# Changing a minibinder against muconolactone Delta-isomerase

The starting design is a 69-residue minibinder that sets a helix and three strands against muconolactone Delta-isomerase. All structures and binding outcomes here are computed predictions, not measurements.

Target sequence: MLFHVKMIVKLPVDMDPGKAFKLKADEKELAQGLMREGKWRRLWRIAGQYANYSVFDVASVQELHDTLMQLPLFPYMEIEVNPLCRHPSSIREDDSWSNLKKAGVRRPINPRHHNYKTRPEP

Starting binder: SEGYRLFRRLFDENVAAIERGADRAVSEAELPAAGELRRMEITVTPPYDADGELLPTIRYRPVPPPPRR

Here is the predicted structure of the unmutated complex.
């Protein structure tokens, strides 16, 4: 199942800098592990904010809840979750959640469409 | 850990209420965070129908402590 997730981080201004550093480091390690598993499928910084737009690919809304609660920064976040389905106008095979019937996530971007700007980023 | 187990139970109850036809479910609990307690609110609302299944929209937000009197 695909979920769009907006996370806004609101750390206390007077939080101990060492504590904040550890929370951020632990968050980064967990997030990168979830990305390697394919569960945290997209992550973008919202420019000018301590916030992100993300796409999660997990089995259920319960798994999403458990995953978000494990984030060290979870108690400091405002989070909005919207479930996603494939849009009928979509032309990308990887606009679906992970599936075993279609090779969506590994499908190459067509390199012969020179008018398209596609660049994978981590 | 006890706060997180309670919070998961409240989440599951909110989802079950939406699945039974409620149009909104709200819960809050205190969670341990870096040596303190922080209040977190969960709001669950029904989304648009997706492939014949109702998938909930969820919001989590920190709730300020209640005013002292």
């Amino acid at each position: 199942m695909l979920f769009h997730v907006k996370m806004i981080v609101k750390l206390p201004v007077d939080m101990d800098p060492g504590k904040a550093f550890k929370l951020k480091a632990d968050e980064k390690e967990l997030a990168q592990g979830l990305m390697r598993e394919g569960k945290w499928r997209r992550l973008w910084r919202i420019a000018g904010q301590y916030a992100n737009y993300s796409v999660f690919d997990v089995a259920s809304v319960q798994e999403l809840h458990d995953t978000l609660m494990q984030l060290p920064l979870f108690p400091y976040m405002e989070i909005e979750v919207n479930p996603l389905c494939r849009h009928p106008s979509s032309i990308r095979e990887d606009d679906s959640w992970s599936n075993l019937k279609k090779a969506g996530v590994r499908r190459p971007i067509n390199p012969r469409h020179h008018n398209y700007k596609t660049r994978p980023e981590p | 850990s006890e706060g997180y187990r309670l919070f998961r139970r409240l989440f599951d109850e909110n989802v079950a209420a939406i699945e039974r036809g409620a149009d909104r479910a709200v819960s809050e609990a205190e969670l341990p965070a870096a040596g303190e307690l922080r209040r977190m609110e969960i709001t669950v609302t029904p989304p648009y129908d997706a492939d014949g299944e109702l998938l909930p929209t969820i919001r989590y937000r920190p709730v300020p402590p209640p005013p002292r009197r």

The binder's helix lays Y4, F7, R8 and F11 along the target helix spanning V61 to M69. Its third strand pairs with a target strand, through backbone hydrogen bonds from I58 and Y60 to target V81 and I79. The other two strands cover the target's F74–Y76 loop.

## F11D

The F11D mutant is predicted to bind much less strongly than the starting design. On the binder's helix, F11 rests against target V61, Q62 and H65. Aspartate replaces that broad ring with a short, charged group that is likely costly to bury, and no reliable pose emerges. F11 stays.

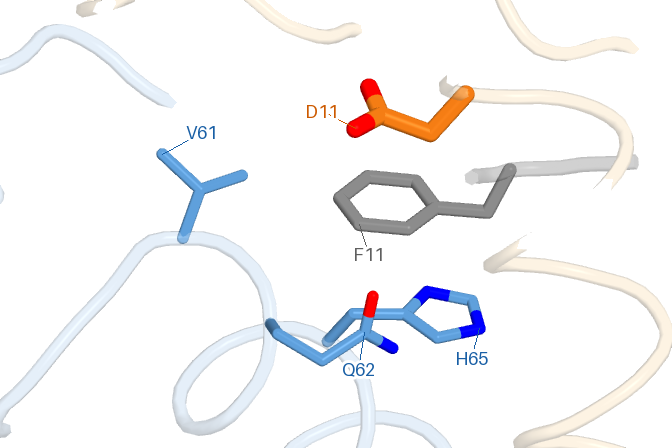
F11D beside target V61, Q62 and H65, with the old side chain gray, the new one orange and target residues blue. Dashes in these pictures mark polar contacts in a single prediction; the description keeps to bonds found in a majority of the models.

## L55I and Y60W

Under L55I and Y60W, predicted affinity falls sharply. In the third strand, L55 touches target M1 and P83, while Y60 fits against target F74 and I79 and hydrogen-bonds to H65. Tryptophan is bulkier and lacks the hydroxyl, but the mutant's placement is uncertain and either change could be responsible. Neither is kept.

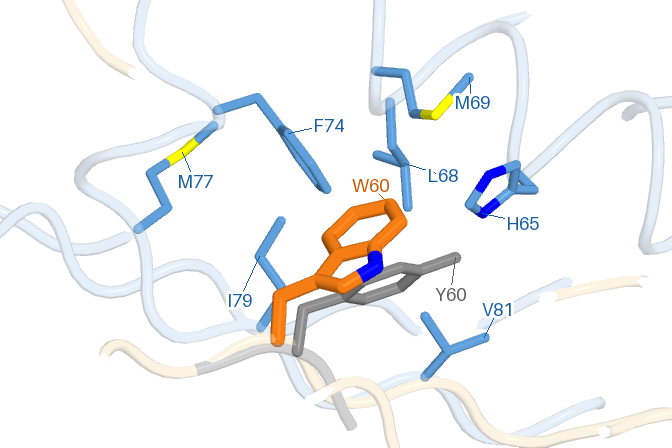
Y60W laid onto the earlier pose, among target H65, F74, I79 and their neighbors.

## P56H

With P56H, binding is expected to rise greatly. Both residues contact target V61 from the third strand, while binder R8 and R59 lose packing against target D66 and E80, respectively. These contacts do not explain the gain; perhaps removing proline lets the strand adopt a more regular shape. This mutant becomes the current lead.

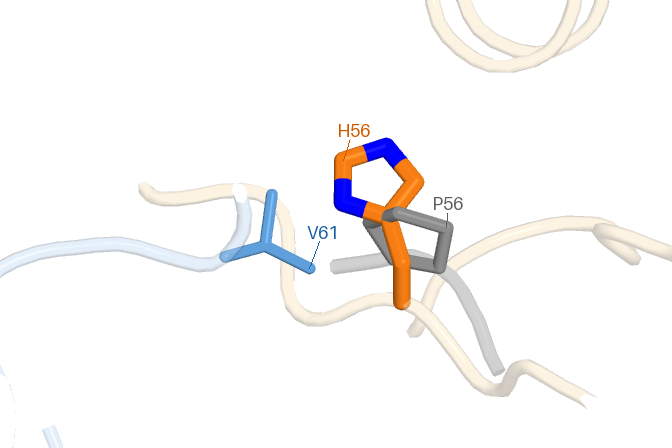
P56H beside target V61, with the old binder laid onto the new pose.

## R8Y

Calculations indicate that R8Y strongly disfavors complex formation. Helix residue R8 lies against target Q62 and forms a salt bridge with target D66. Neutral tyrosine cannot supply that charge pairing, which may be why the mutant finds no convincing pose. R8 stays.

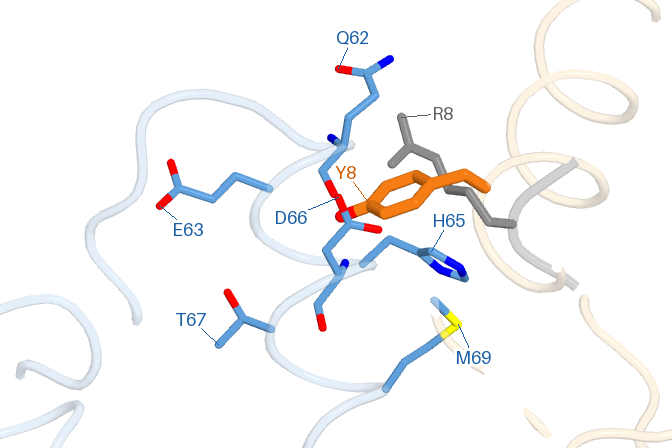
R8Y laid onto the earlier pose, near target Q62, D66 and M69.

## F7L and P65L

The F7L and P65L mutant is predicted to outperform the current lead. L7 preserves the helix's contacts with target H65, M69 and F74, and neighboring R8 gains packing against target D66 and M69. Binder loop position 65 makes no lasting contact either way. The smaller leucine may let the helix settle, though the two changes cannot be separated. Both carry forward.

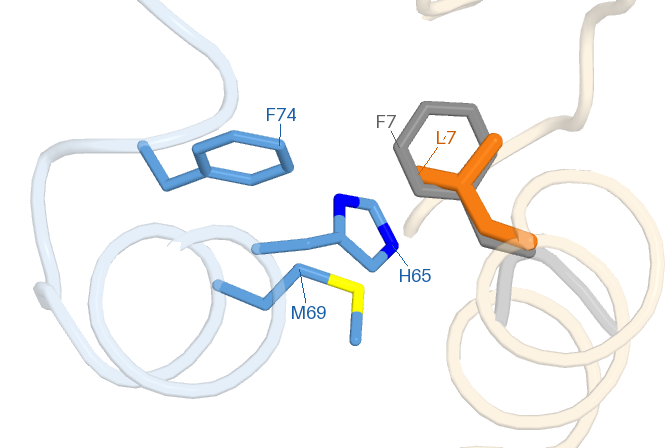
F7L against target H65, M69 and F74.

## F11T and P32W

Adding F11T and P32W is expected to make binding much weaker. Threonine offers far less surface than F11 to target V61, Q62 and H65, while tryptophan adds bulk where first-strand P32 only grazes target P75. Either could account for the lack of a dependable pose, and both are dropped.

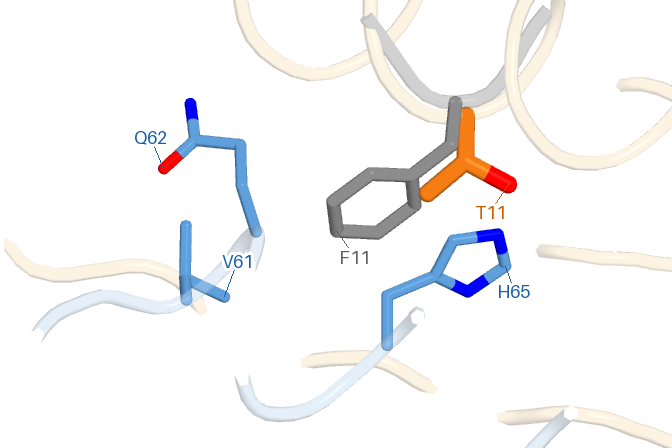
F11T laid onto the earlier pose, beside target V61, Q62 and H65.

## Y4R

The Y4R mutant is predicted to bind less strongly. In the current lead, helix residue Y4 touches target M69 and F74; arginine keeps only M69. Binder R8 also loses target M69, and binder R38 its hydrogen bond to the target's P75 backbone. This greasy patch seems to prefer a ring to a charge, and Y4 stays.

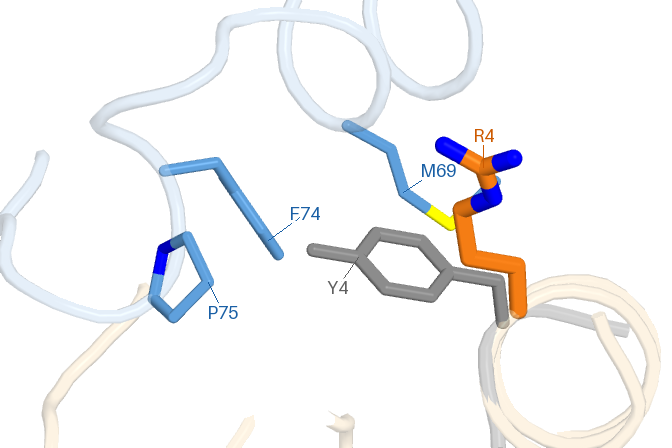
Y4R near target M69, F74 and P75.

## F11V and A34S

Under F11V and A34S, computed affinity drops steeply, leaving no trustworthy pose. Valine is hydrophobic but probably too small to cover target V61, Q62 and H65 as F11 does. Binder loop residue A34 only brushes target M15, K19 and Y76, though this pair alone cannot assign blame. Neither is kept.

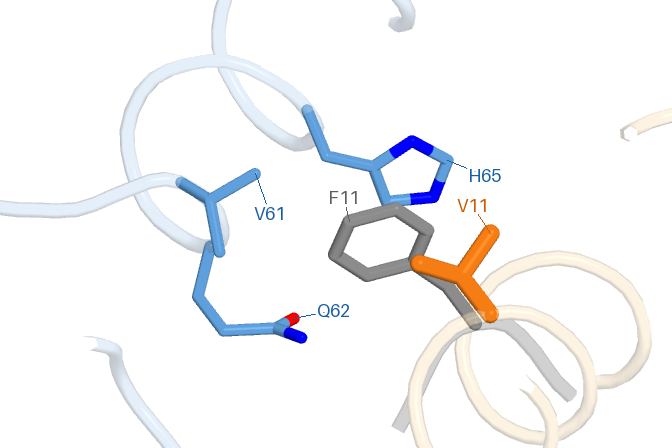
F11V beside target V61, Q62 and H65.

## T57V

If T57V is applied, binding is expected to fall a long way. Replacing a hydroxyl with a methyl leaves this third-strand position just skimming target V81, N82 and P83. Elsewhere, binder R8 loses target Q62 and binder P47 loses target P83, suggesting an indirect effect. The current lead stands.

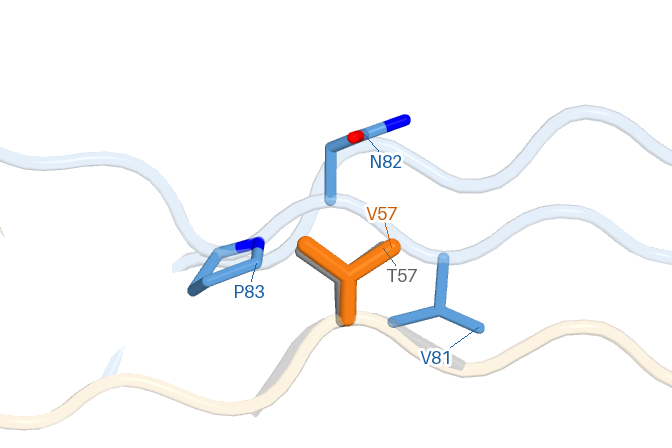
T57V near target V81, N82 and P83.

## M40E and P62L

Calculations indicate that M40E with P62L strongly disfavors the complex. Second-strand M40 covers target F74 and P75, and third-strand P62 meets target M77 and E78. A charge against that nonpolar loop, or the loss of proline's rigidity, could explain why the mutant cannot be placed reliably. Both are dropped.

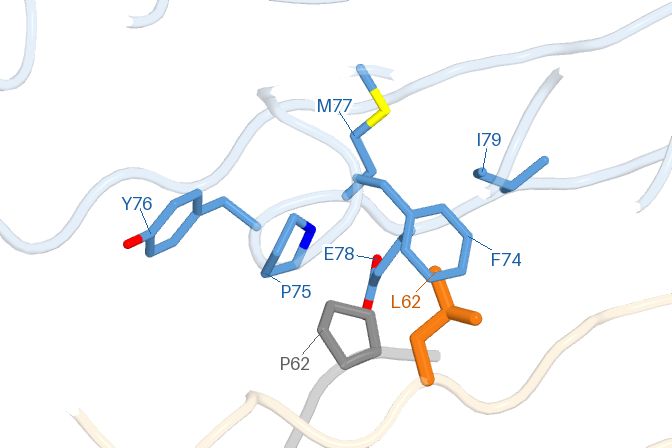
P62L alongside target residues F74 through I79.

## V15I and I58L

The V15I and I58L mutant is predicted to perform far worse than the current lead. On the helix, I15 reaches target V61, which V15 hardly touches. L58 retains the strand's contacts with target V61 and V81, including the backbone hydrogen bond. The contacts leave the loss unexplained, and neither change is kept.

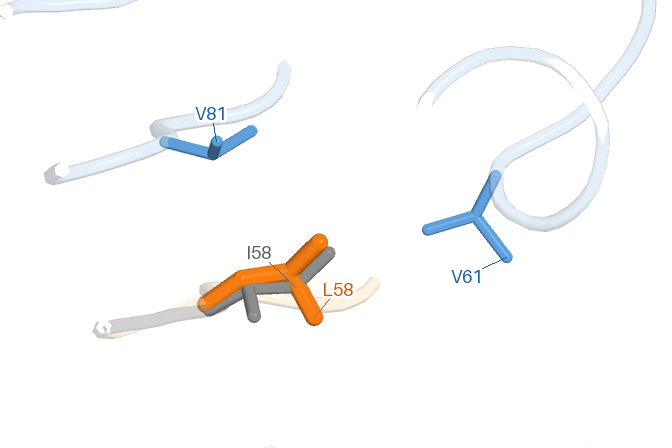
I58L against target V61 and V81.

## A34S

Adding A34S alone is expected to leave binding about the same. Serine turns a glancing loop contact into a hydrogen bond with target Y76, perhaps merely replacing bonds to water. This points to F11V as the damaging half of the earlier pair. A34 stays.

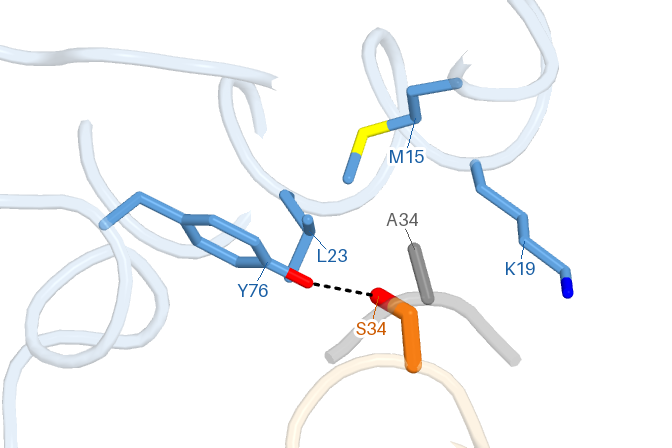
A34S near target M15, K19, L23 and Y76.

## L54V

The L54V mutant is predicted to bind more strongly. Neither residue holds a steady target contact, but binder V15 now rests on target V61. Valine favors strand conformations, so it may help indirectly by supporting the third strand. This becomes the current lead.

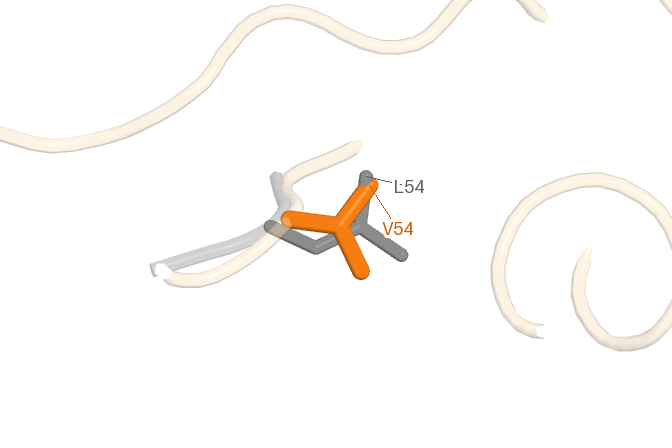
L54V, with no target residue close enough to draw.

## D12N and T57V

Under D12N and T57V, predicted affinity declines. Helix position 12 loses its charge and still only grazes target Q62, while position 57 remains at the fringe of target V81 to P83. As with T57V alone, binder R8 and P47 lose target Q62 and P83. The pair is set aside.

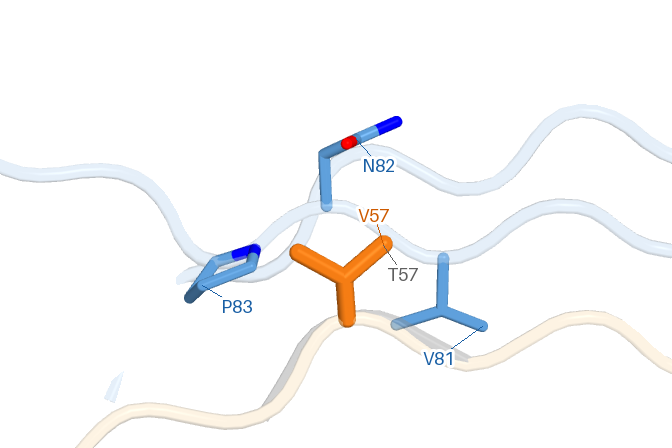
T57V near target V81, N82 and P83, with the old binder laid onto the new pose.

## P47A and T57V

If P47A and T57V are applied together, binding is expected to go up. Second-strand A47 gives up proline's contact with target P83, V57 still skims target V81 to P83, and binder R8 again loses target Q62. Lost contacts cannot explain an improvement. Since V57 fares poorly in both mutants that retain P47, alanine may give the sheet freedom to accommodate it, although P47A is untested alone. Both carry forward.

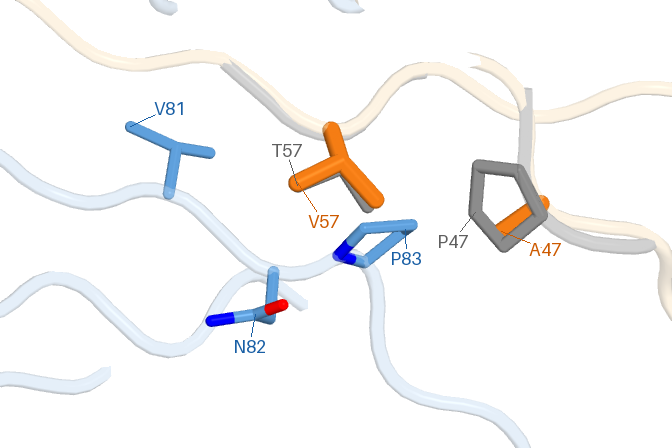
P47A and T57V near target V81, N82 and P83.

## D12N and S27A

Calculations indicate that D12N with S27A is roughly neutral for complex formation. Binder position 12 remains marginal to target Q62, and first-strand position 27 has no stable target contact before or after. Binder F11 loses its packing against target Q62 at no evident net cost. Neither change is kept.

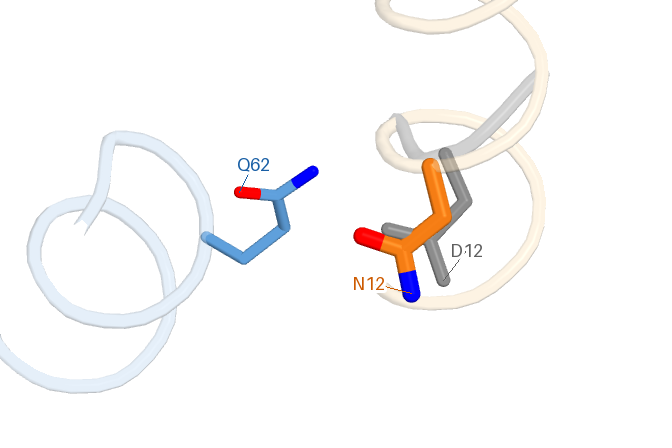
D12N beside target Q62.

## What the target wants from a binder

The best design carries F7L, P47A, L54V, P56H, T57V and P65L. It has a confidently modelled interface and is predicted to bind far better than the start.

Final sequence: SEGYRLLRRLFDENVAAIERGADRAVSEAELPAAGELRRMEITVTPAYDADGEVLHVIRYRPVPLPPRR

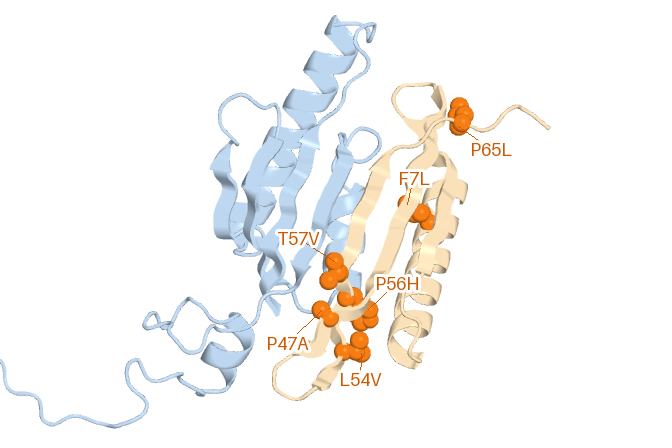
The final complex, with the target pale blue, the binder pale orange and changed side chains as orange spheres.

On the binder's helix, the predictions favor a large hydrophobic ring at 11 against target V61 and H65, arginine at 8 opposite target D66, and tyrosine at 4 over target M69 and F74. Leucine suffices at 7.

In the binder's sheet, they favor keeping I58 and Y60 paired with the target strand, with M40 and P62 alongside, though these positions change only in double mutants. They prefer valine at 54 and histidine over proline at 56, and favor valine at 57 only together with alanine at 47.

The predictions argue against small or charged residues at binder position 11, giving up the salt bridge, and probably adding charge near target F74. An extra contact at the rim does not by itself promise a gain.